Student: Which surface does this nanobody cover on its target, a DUF2147 domain-containing protein from Aquimarina?

Target: MKNILLIISLFVYSVATAQKSTDNFEGNWKMEEGFIVHIDKEEKIFRGTIVKKNKVILENIAFENNQWTATLIKPKDGKKVNCTLLLEGQKLKVIVKKGFVSKTLTWSKQL

Starting nanobody: EVQLVESGGGLVQAGGSLRLSCVASGIDISDLFLAWYRQPPGNERDWVATIFDDDAKYADSVKGRFTVSRDNAKNTLYLQMNSLEPEDTATYYCWDLFWLIWGQGTLVTVSS

The predicted pose of the binder on its target:
């Protein structure tokens, strides 16, 4: 039980809300871990940056096949992984899959 | 390949202190965005503390009592836990936010 790694079991099945090409990710999003990601849109391209660190962590945000895809950039070493973005009200889910394992980061809209 | 191993847990009376360690192998700890999480018995995982560069963030429930730090030469992340309360009883995990890796956890039990 203690090794169940409930973190994996906490990836939440997304409510059946269709993604839209008009979804707007702009704003300040608070990570559970206390840092804030600012997403802005420049020339129709969204980009996410950790506030006060000036580090880009989300780029190549695009709507393809009824999904939002993006590149997540690890802040310390610059390595890139593909992810899916899902906007659910005041929550932004960043879904990272590697093989049969997935992890969902949930960021909350900051007002 | 990449592994995180937590240690330092144990049984302690309320008001006591413990220092937890998270040793990384297969990667430099300076390349990770590491955080401490805890899972109380029968409950969901809670975030505890995060360190990024020299900037540390804490959950409100542990502010002023817990200190996160790292020693890059030892490839180790630390959690110094002071003024422990029974509510701090949990299995503690270190976890890299962006890499799908986490440790097996170390159990902390705080008796009243």
């Amino acid at each position: 039980m203690k090794n169940i790694l409930l973190i994996i079991s906490l990836f939440v099945y997304s409510v059946a809300t269709a993604q839209k090409s008009t979804d707007n990710f702009e704003g300040n999003w608070k990570m559970e871990e206390g840092f804030i990601v600012h997403i802005d849109k420049e020339e129709k391209i969204f980009r996410g940056t950790i506030v006060k660190k000036n580090k880009v962590i989300l780029e190549n945000i695009a709507f393809e096949n009824n999904q939002w895809t993006a590149t997540l950039i690890k802040p310390k070493d610059g390595k890139k992984v593909n992810c899916t973005l899902l906007l659910e009200g005041q929550k932004l889910k960043v879904i990272v899959k590697k093989g049969f394992v997935s992890k969902t980061l949930t960021w909350s809209k900051q007002l | 390949e990449v592994q995180l191993v937590e240690s330092g847990g144990g049984l302690v009376q309320a008001g006591g202190s413990l220092r937890l360690s998270c040793v990384a192998s297969g990667i430099d700890i300076s390349d990770l965005f590491l955080a401490w999480y805890r899972q109380p018995p029968g409950n969901e995982r809670d975030w505890v503390a995060t360190i990024f560069d020299d900037d540390a963030k804490y959950a409100d429930s542990v502010k002023g009592r817990f200190t996160v730090s790292r020693d890059n030469a030892k490839n180790t992340l630390y959690l110094q836990m002071n003024s422990l309360e029974p509510e701090d009883t949990a299995t503690y995990y270190c976890w890299d936010l962006f890499w799908l890796i986490w440790g097996q956890g170390t159990l902390v039990t705080v008796s009243s």

Tutor: It covers strands and loops where the target's nonpolar F35 and P75 sit among acidic E32 and E33 and lysines such as K53, K74 and K76. All structures and binding changes here are predictions, not measurements. Numbering is sequential along each chain. Each step alters the nanobody's parent sequence, the best so far, and only improvements carry forward.

Student: Would D55S with L97E be a step backward?

Tutor: Yes, predicted binding worsens sharply, with no reliable placement of the binder. In CDR2, D55 forms a salt bridge with target K53; in CDR3, L97 rests against target E33. Losing the bridge or bringing like charges together could each be responsible.

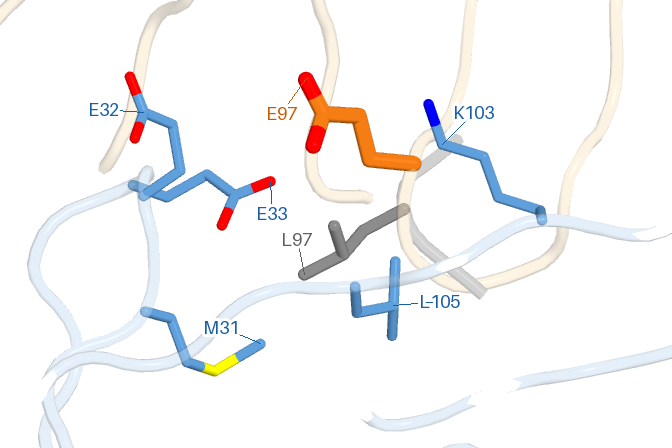
L97E near target M31, E33 and L105, with the old side chain gray, the new one orange and target residues blue. These views use one predicted model apiece and draw its polar contacts as dashes; the text counts only contacts that most of the models share.

Student: What is the expected binding outcome of T50I with F52L?

Tutor: Probably much diminished binding, and the complex becomes uncertain. In CDR2, T50 hydrogen-bonds to the backbone of target E33, while F52 lies against target F35, K53, P75 and K76. Isoleucine lacks the hydroxyl and leucine the broad ring; either may matter.

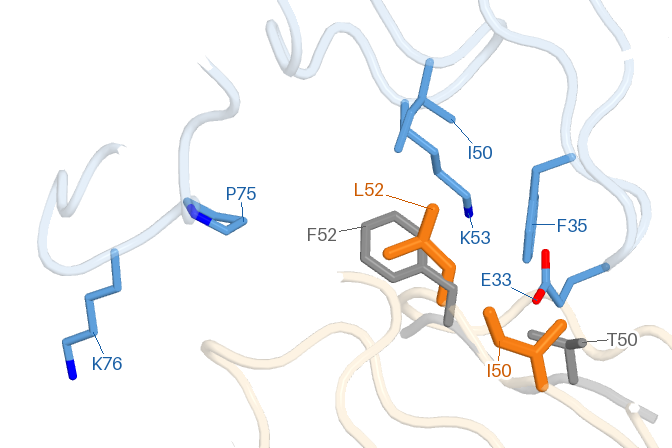
T50I and F52L near target E33, F35, K53 and P75.

Student: Summarise the binding consequence of S30W.

Tutor: Essentially unaltered binding is predicted, so the parent stays. CDR1's S30 only grazes target K76. Tryptophan hydrogen-bonds to it through the backbone, so the large ring seems to add little.

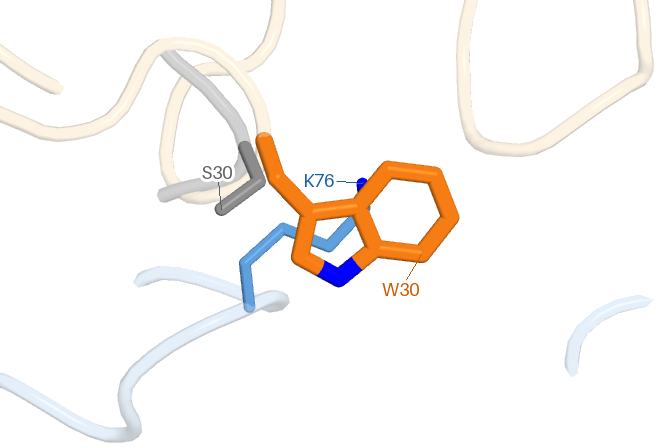
S30W beside target K76.

Student: Does D53E make a better or a worse binder?

Tutor: A better one, by prediction, and it becomes the parent. This CDR2 acid switches its salt bridge from target K76 to target K55, perhaps through glutamate's longer reach. Other contacts shift too, and binder D96 loses its bridge to target K74.

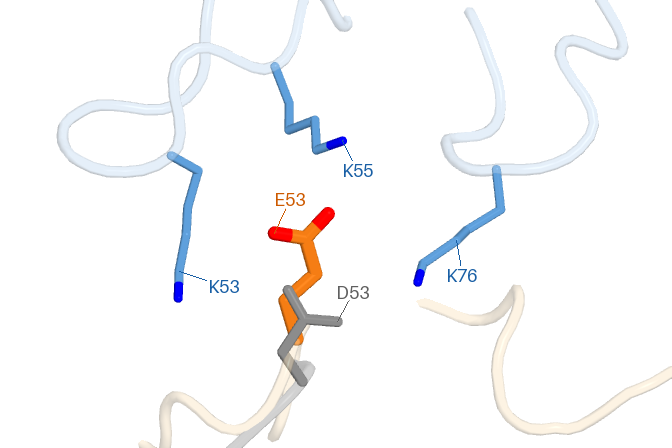
D53E among target K53, K55 and K76.

Student: Is D31R with K57F likely to gain or lose affinity?

Tutor: Likely to lose a great deal, with no dependable pose. CDR1's D31 touches target K76, and CDR2's K57 lies over target G34 and F35. Arginine relieves a like-charge pairing with target D77 but may repel the lysine, while phenylalanine may crowd its site.

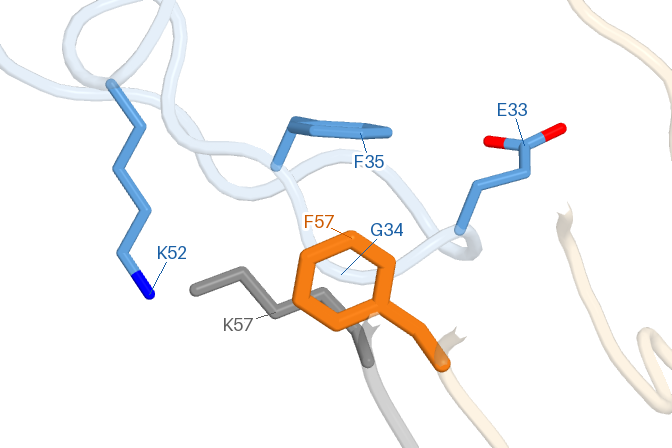
K57F near target E33, G34 and F35.

Student: Would F33L with D55T set the binder back?

Tutor: No, it is a predicted step forward, and both are kept. CDR1's L33 retains phenylalanine's contacts with target M31, E33 and F35, so a ring appears unnecessary. T55 still touches target F35 and hydrogen-bonds to target K53, which this parent's D55 merely leans against. Their contributions cannot be separated.

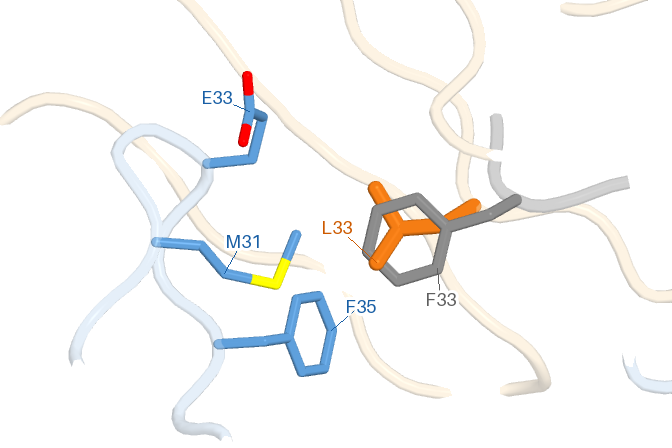
F33L near target M31, E33 and F35.

Student: What should we expect from F98I with L100M?

Tutor: Probably far weaker binding, without a trustworthy arrangement. In CDR3, F98 nestles against target I57, I73, K74 and P75, and L100 against target V96, K103 and L105. Both replacements remain hydrophobic, suggesting that shape matters at one or both sites.

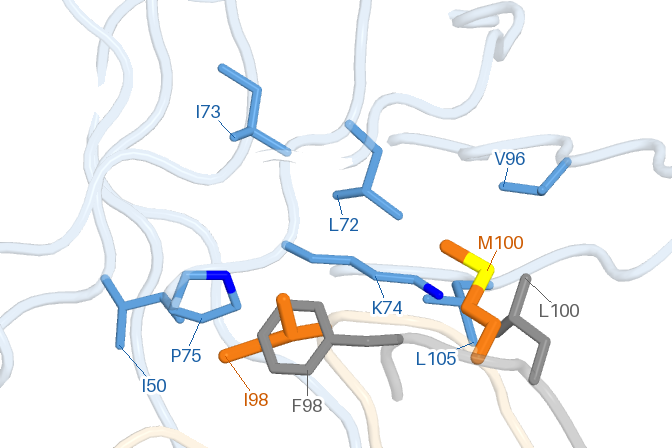
F98I and L100M near target I73, P75, V96 and L105.

Student: Sum up the effect of L97Y with F98D.

Tutor: Greatly reduced binding in the model, which settles on no clear pose. Binder L97 now sits against target M31 and L105, where tyrosine would bring a polar hydroxyl. Aspartate would replace the F98 ring with a charge beside target I57 and P75. Either could spoil nonpolar packing.

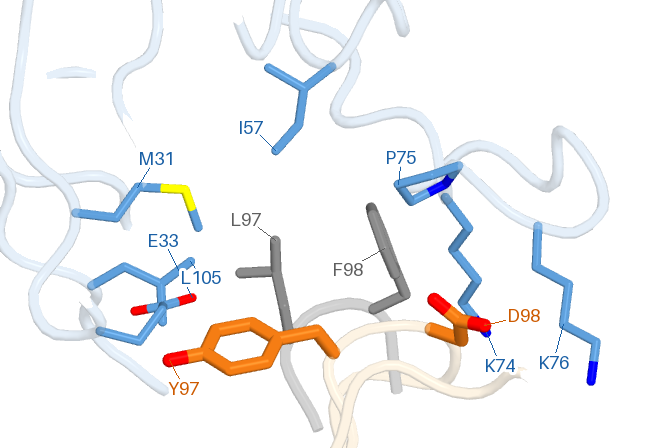
L97Y and F98D near target M31, I57, P75 and L105.

Student: Is the binder better or worse with T50L and W99D?

Tutor: Much worse, as predicted, and its position is unresolved. Leucine cannot supply T50's side-chain hydrogen bond to target E33. CDR3's W99 leans on target K74, where an acid seems reasonable, although aspartate may be too short. Both failed variants at binder position 50 lose the hydroxyl, but each has a second substitution.

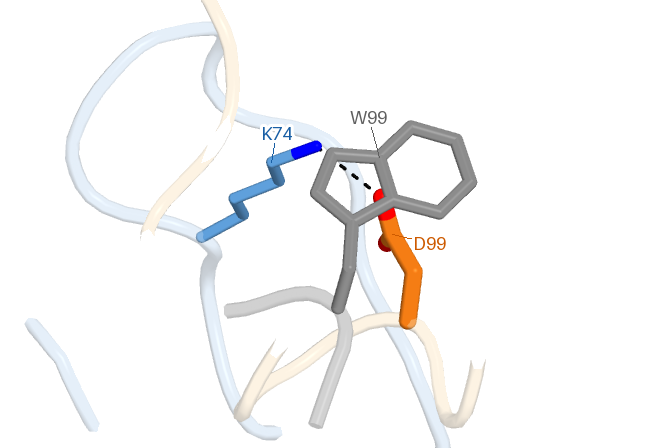
W99D beside target K74.

Student: Would L97F with W99E gain or lose affinity?

Tutor: Likely gain, and both join the parent. F97 keeps leucine's contacts with target M31 and L105 and also reaches target E33. E99 preserves a backbone hydrogen bond to target K98 and forms salt bridges with target K74, K79 and K98. A long, flexible acid plausibly suits that lysine cluster, though the ring may share the credit.

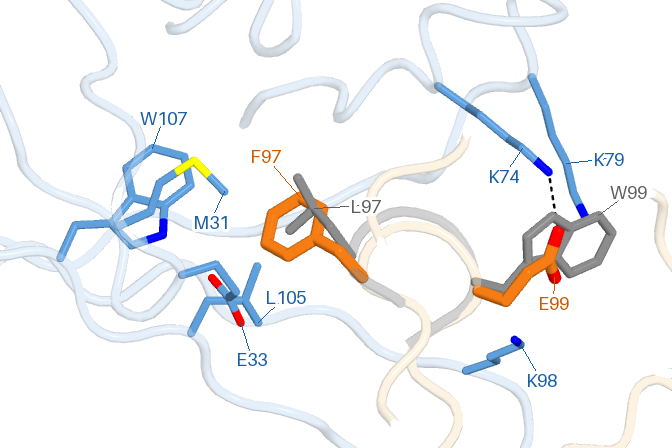
L97F and W99E near target M31, L105, K74, K79 and K98.

Student: Is D28I a step backward?

Tutor: Yes, computed binding worsens, so D28 stays. This CDR1 aspartate holds target K76 by a salt bridge and a backbone hydrogen bond; isoleucine makes no lasting contact. Binder S30 and L32 also let go of that lysine, and a new bridge from binder D31 apparently fails to compensate.

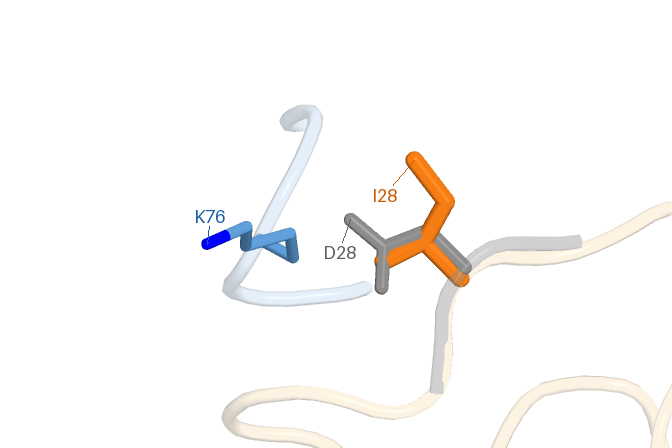
D28I near target K76.

Student: What is the likely outcome of L33E with F98P?

Tutor: Probably severely diminished binding, with no convincing complex. Binder L33 touches target E33, so glutamate would put acid against acid. Proline removes the F98 ring from target I57, I73, K74 and P75 and constrains the loop. Either change might be enough.

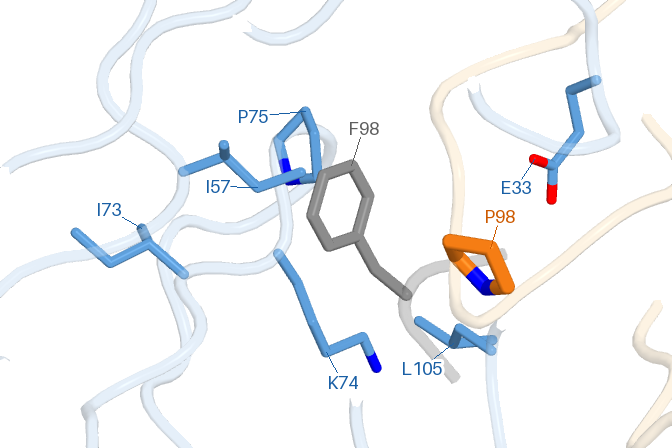
F98P near target I57, I73, K74 and P75.

Student: Summarise what L32G with K57L does to binding.

Tutor: Enhanced binding is predicted, and both carry forward. L57 covers target G34 and F35 as lysine does, but without a positive charge, which may suit this lysine-rich target. In CDR1, L32 touches target K76, whereas G32 only brushes target K74. Binder L33 regains target F35, yet binder D28 releases target K76, so the contacts only partly explain the gain.

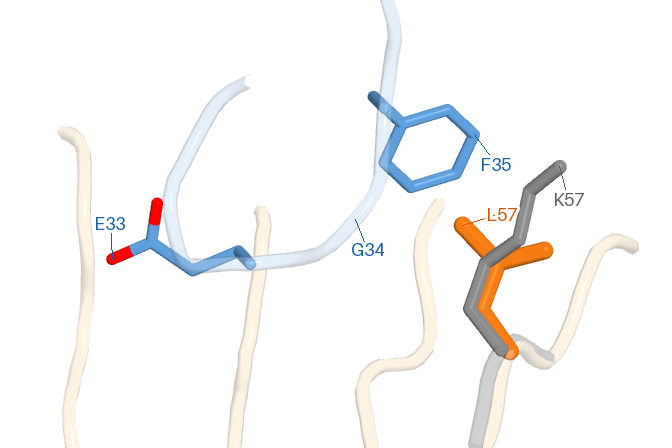
K57L near target E33, G34 and F35.

Student: Do E53D and A56T make a better or a worse binder?

Tutor: Neither; predicted binding stays comparable, and the parent stands. Binder E53 bridges target K53 and K55, while D53 bridges target K55 and K76. CDR2 position 56 makes no sustained contact either way. In this setting, either acid seems able to find lysine partners.

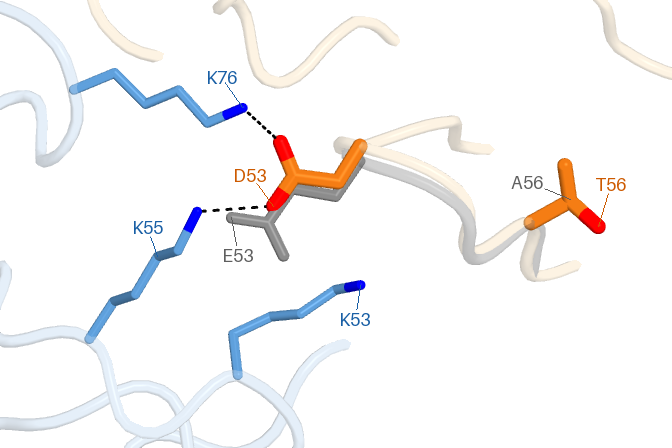
E53D and A56T near target K53, K55 and K76.

Student: Assess the likely affinity change for L33N with F97M.

Tutor: Likely a large loss. Binder L33 contacts target E33 and F35, but asparagine only skims target K74. F97 now spans target M31, E33, L72, L105 and W107, of which methionine keeps just M31. Lost hydrophobic contact at either site is a plausible cause.

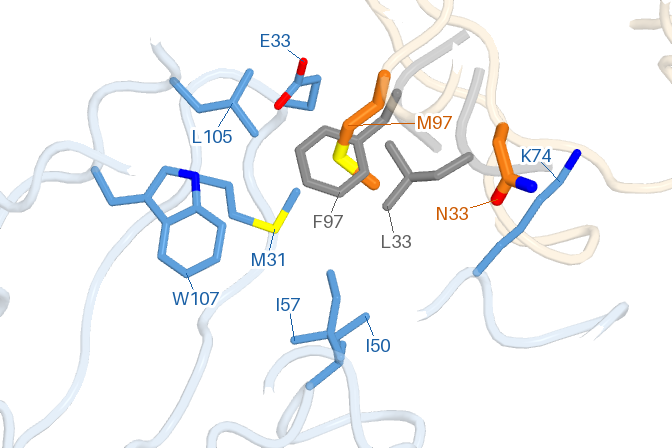
L33N and F97M near target M31, E33, L105 and W107.

Student: Would L33H with L100Y be a step backward?

Tutor: Yes, modelled binding worsens greatly. Histidine keeps target F35 but loses target E33. Tyrosine touches target L72, V96 and K103, but gives up leucine's contact with target L105 and its backbone hydrogen bond to target K103. Binder F97 also loses target L72 and W107, perhaps displaced by the bulkier residue.

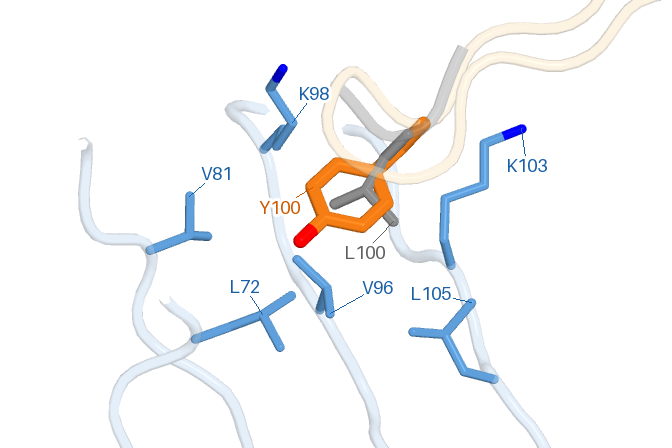
L100Y near target L72, V96, K103 and L105.

Student: Which design is best overall?

Tutor: The one carrying L32G, F33L, D53E, D55T, K57L, L97F and W99E. Its predicted binding is far better than the starting nanobody's, and its interface is modelled with confidence.

Final nanobody: EVQLVESGGGLVQAGGSLRLSCVASGIDISDGLLAWYRQPPGNERDWVATIFEDTALYADSVKGRFTVSRDNAKNTLYLQMNSLEPEDTATYYCWDFFELIWGQGTLVTVSS

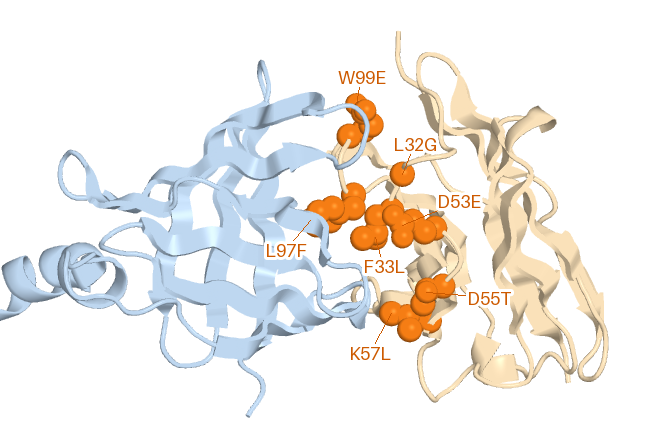
The final complex, with the target pale blue, the binder pale orange and side chains that differ from the start as orange spheres.

Student: What does this target want from a binder?

Tutor: The predictions favor a hydrophobic core with acids facing the lysines. In the binder, that means phenylalanine at 97 against target M31, L72, L105 and W107, phenylalanine at 98 against target I57 and P75, and leucine at 100 against target V96 and L105. Binder L33, F52 and L57 cover target F35.

Binder Y37, T50 and W95 offer hydrogen bonds to target E33, and binder T55 to target K53. Acids at binder positions 53 and 54 meet target K53, with 53 also reaching target K55, while glutamate at 99 meets target K74 and K79.

The predictions discourage polar residues at binder position 33, acids at 97 or 98, and replacing T50, F98 or L100. Those warnings come from paired substitutions, so each remains an inference.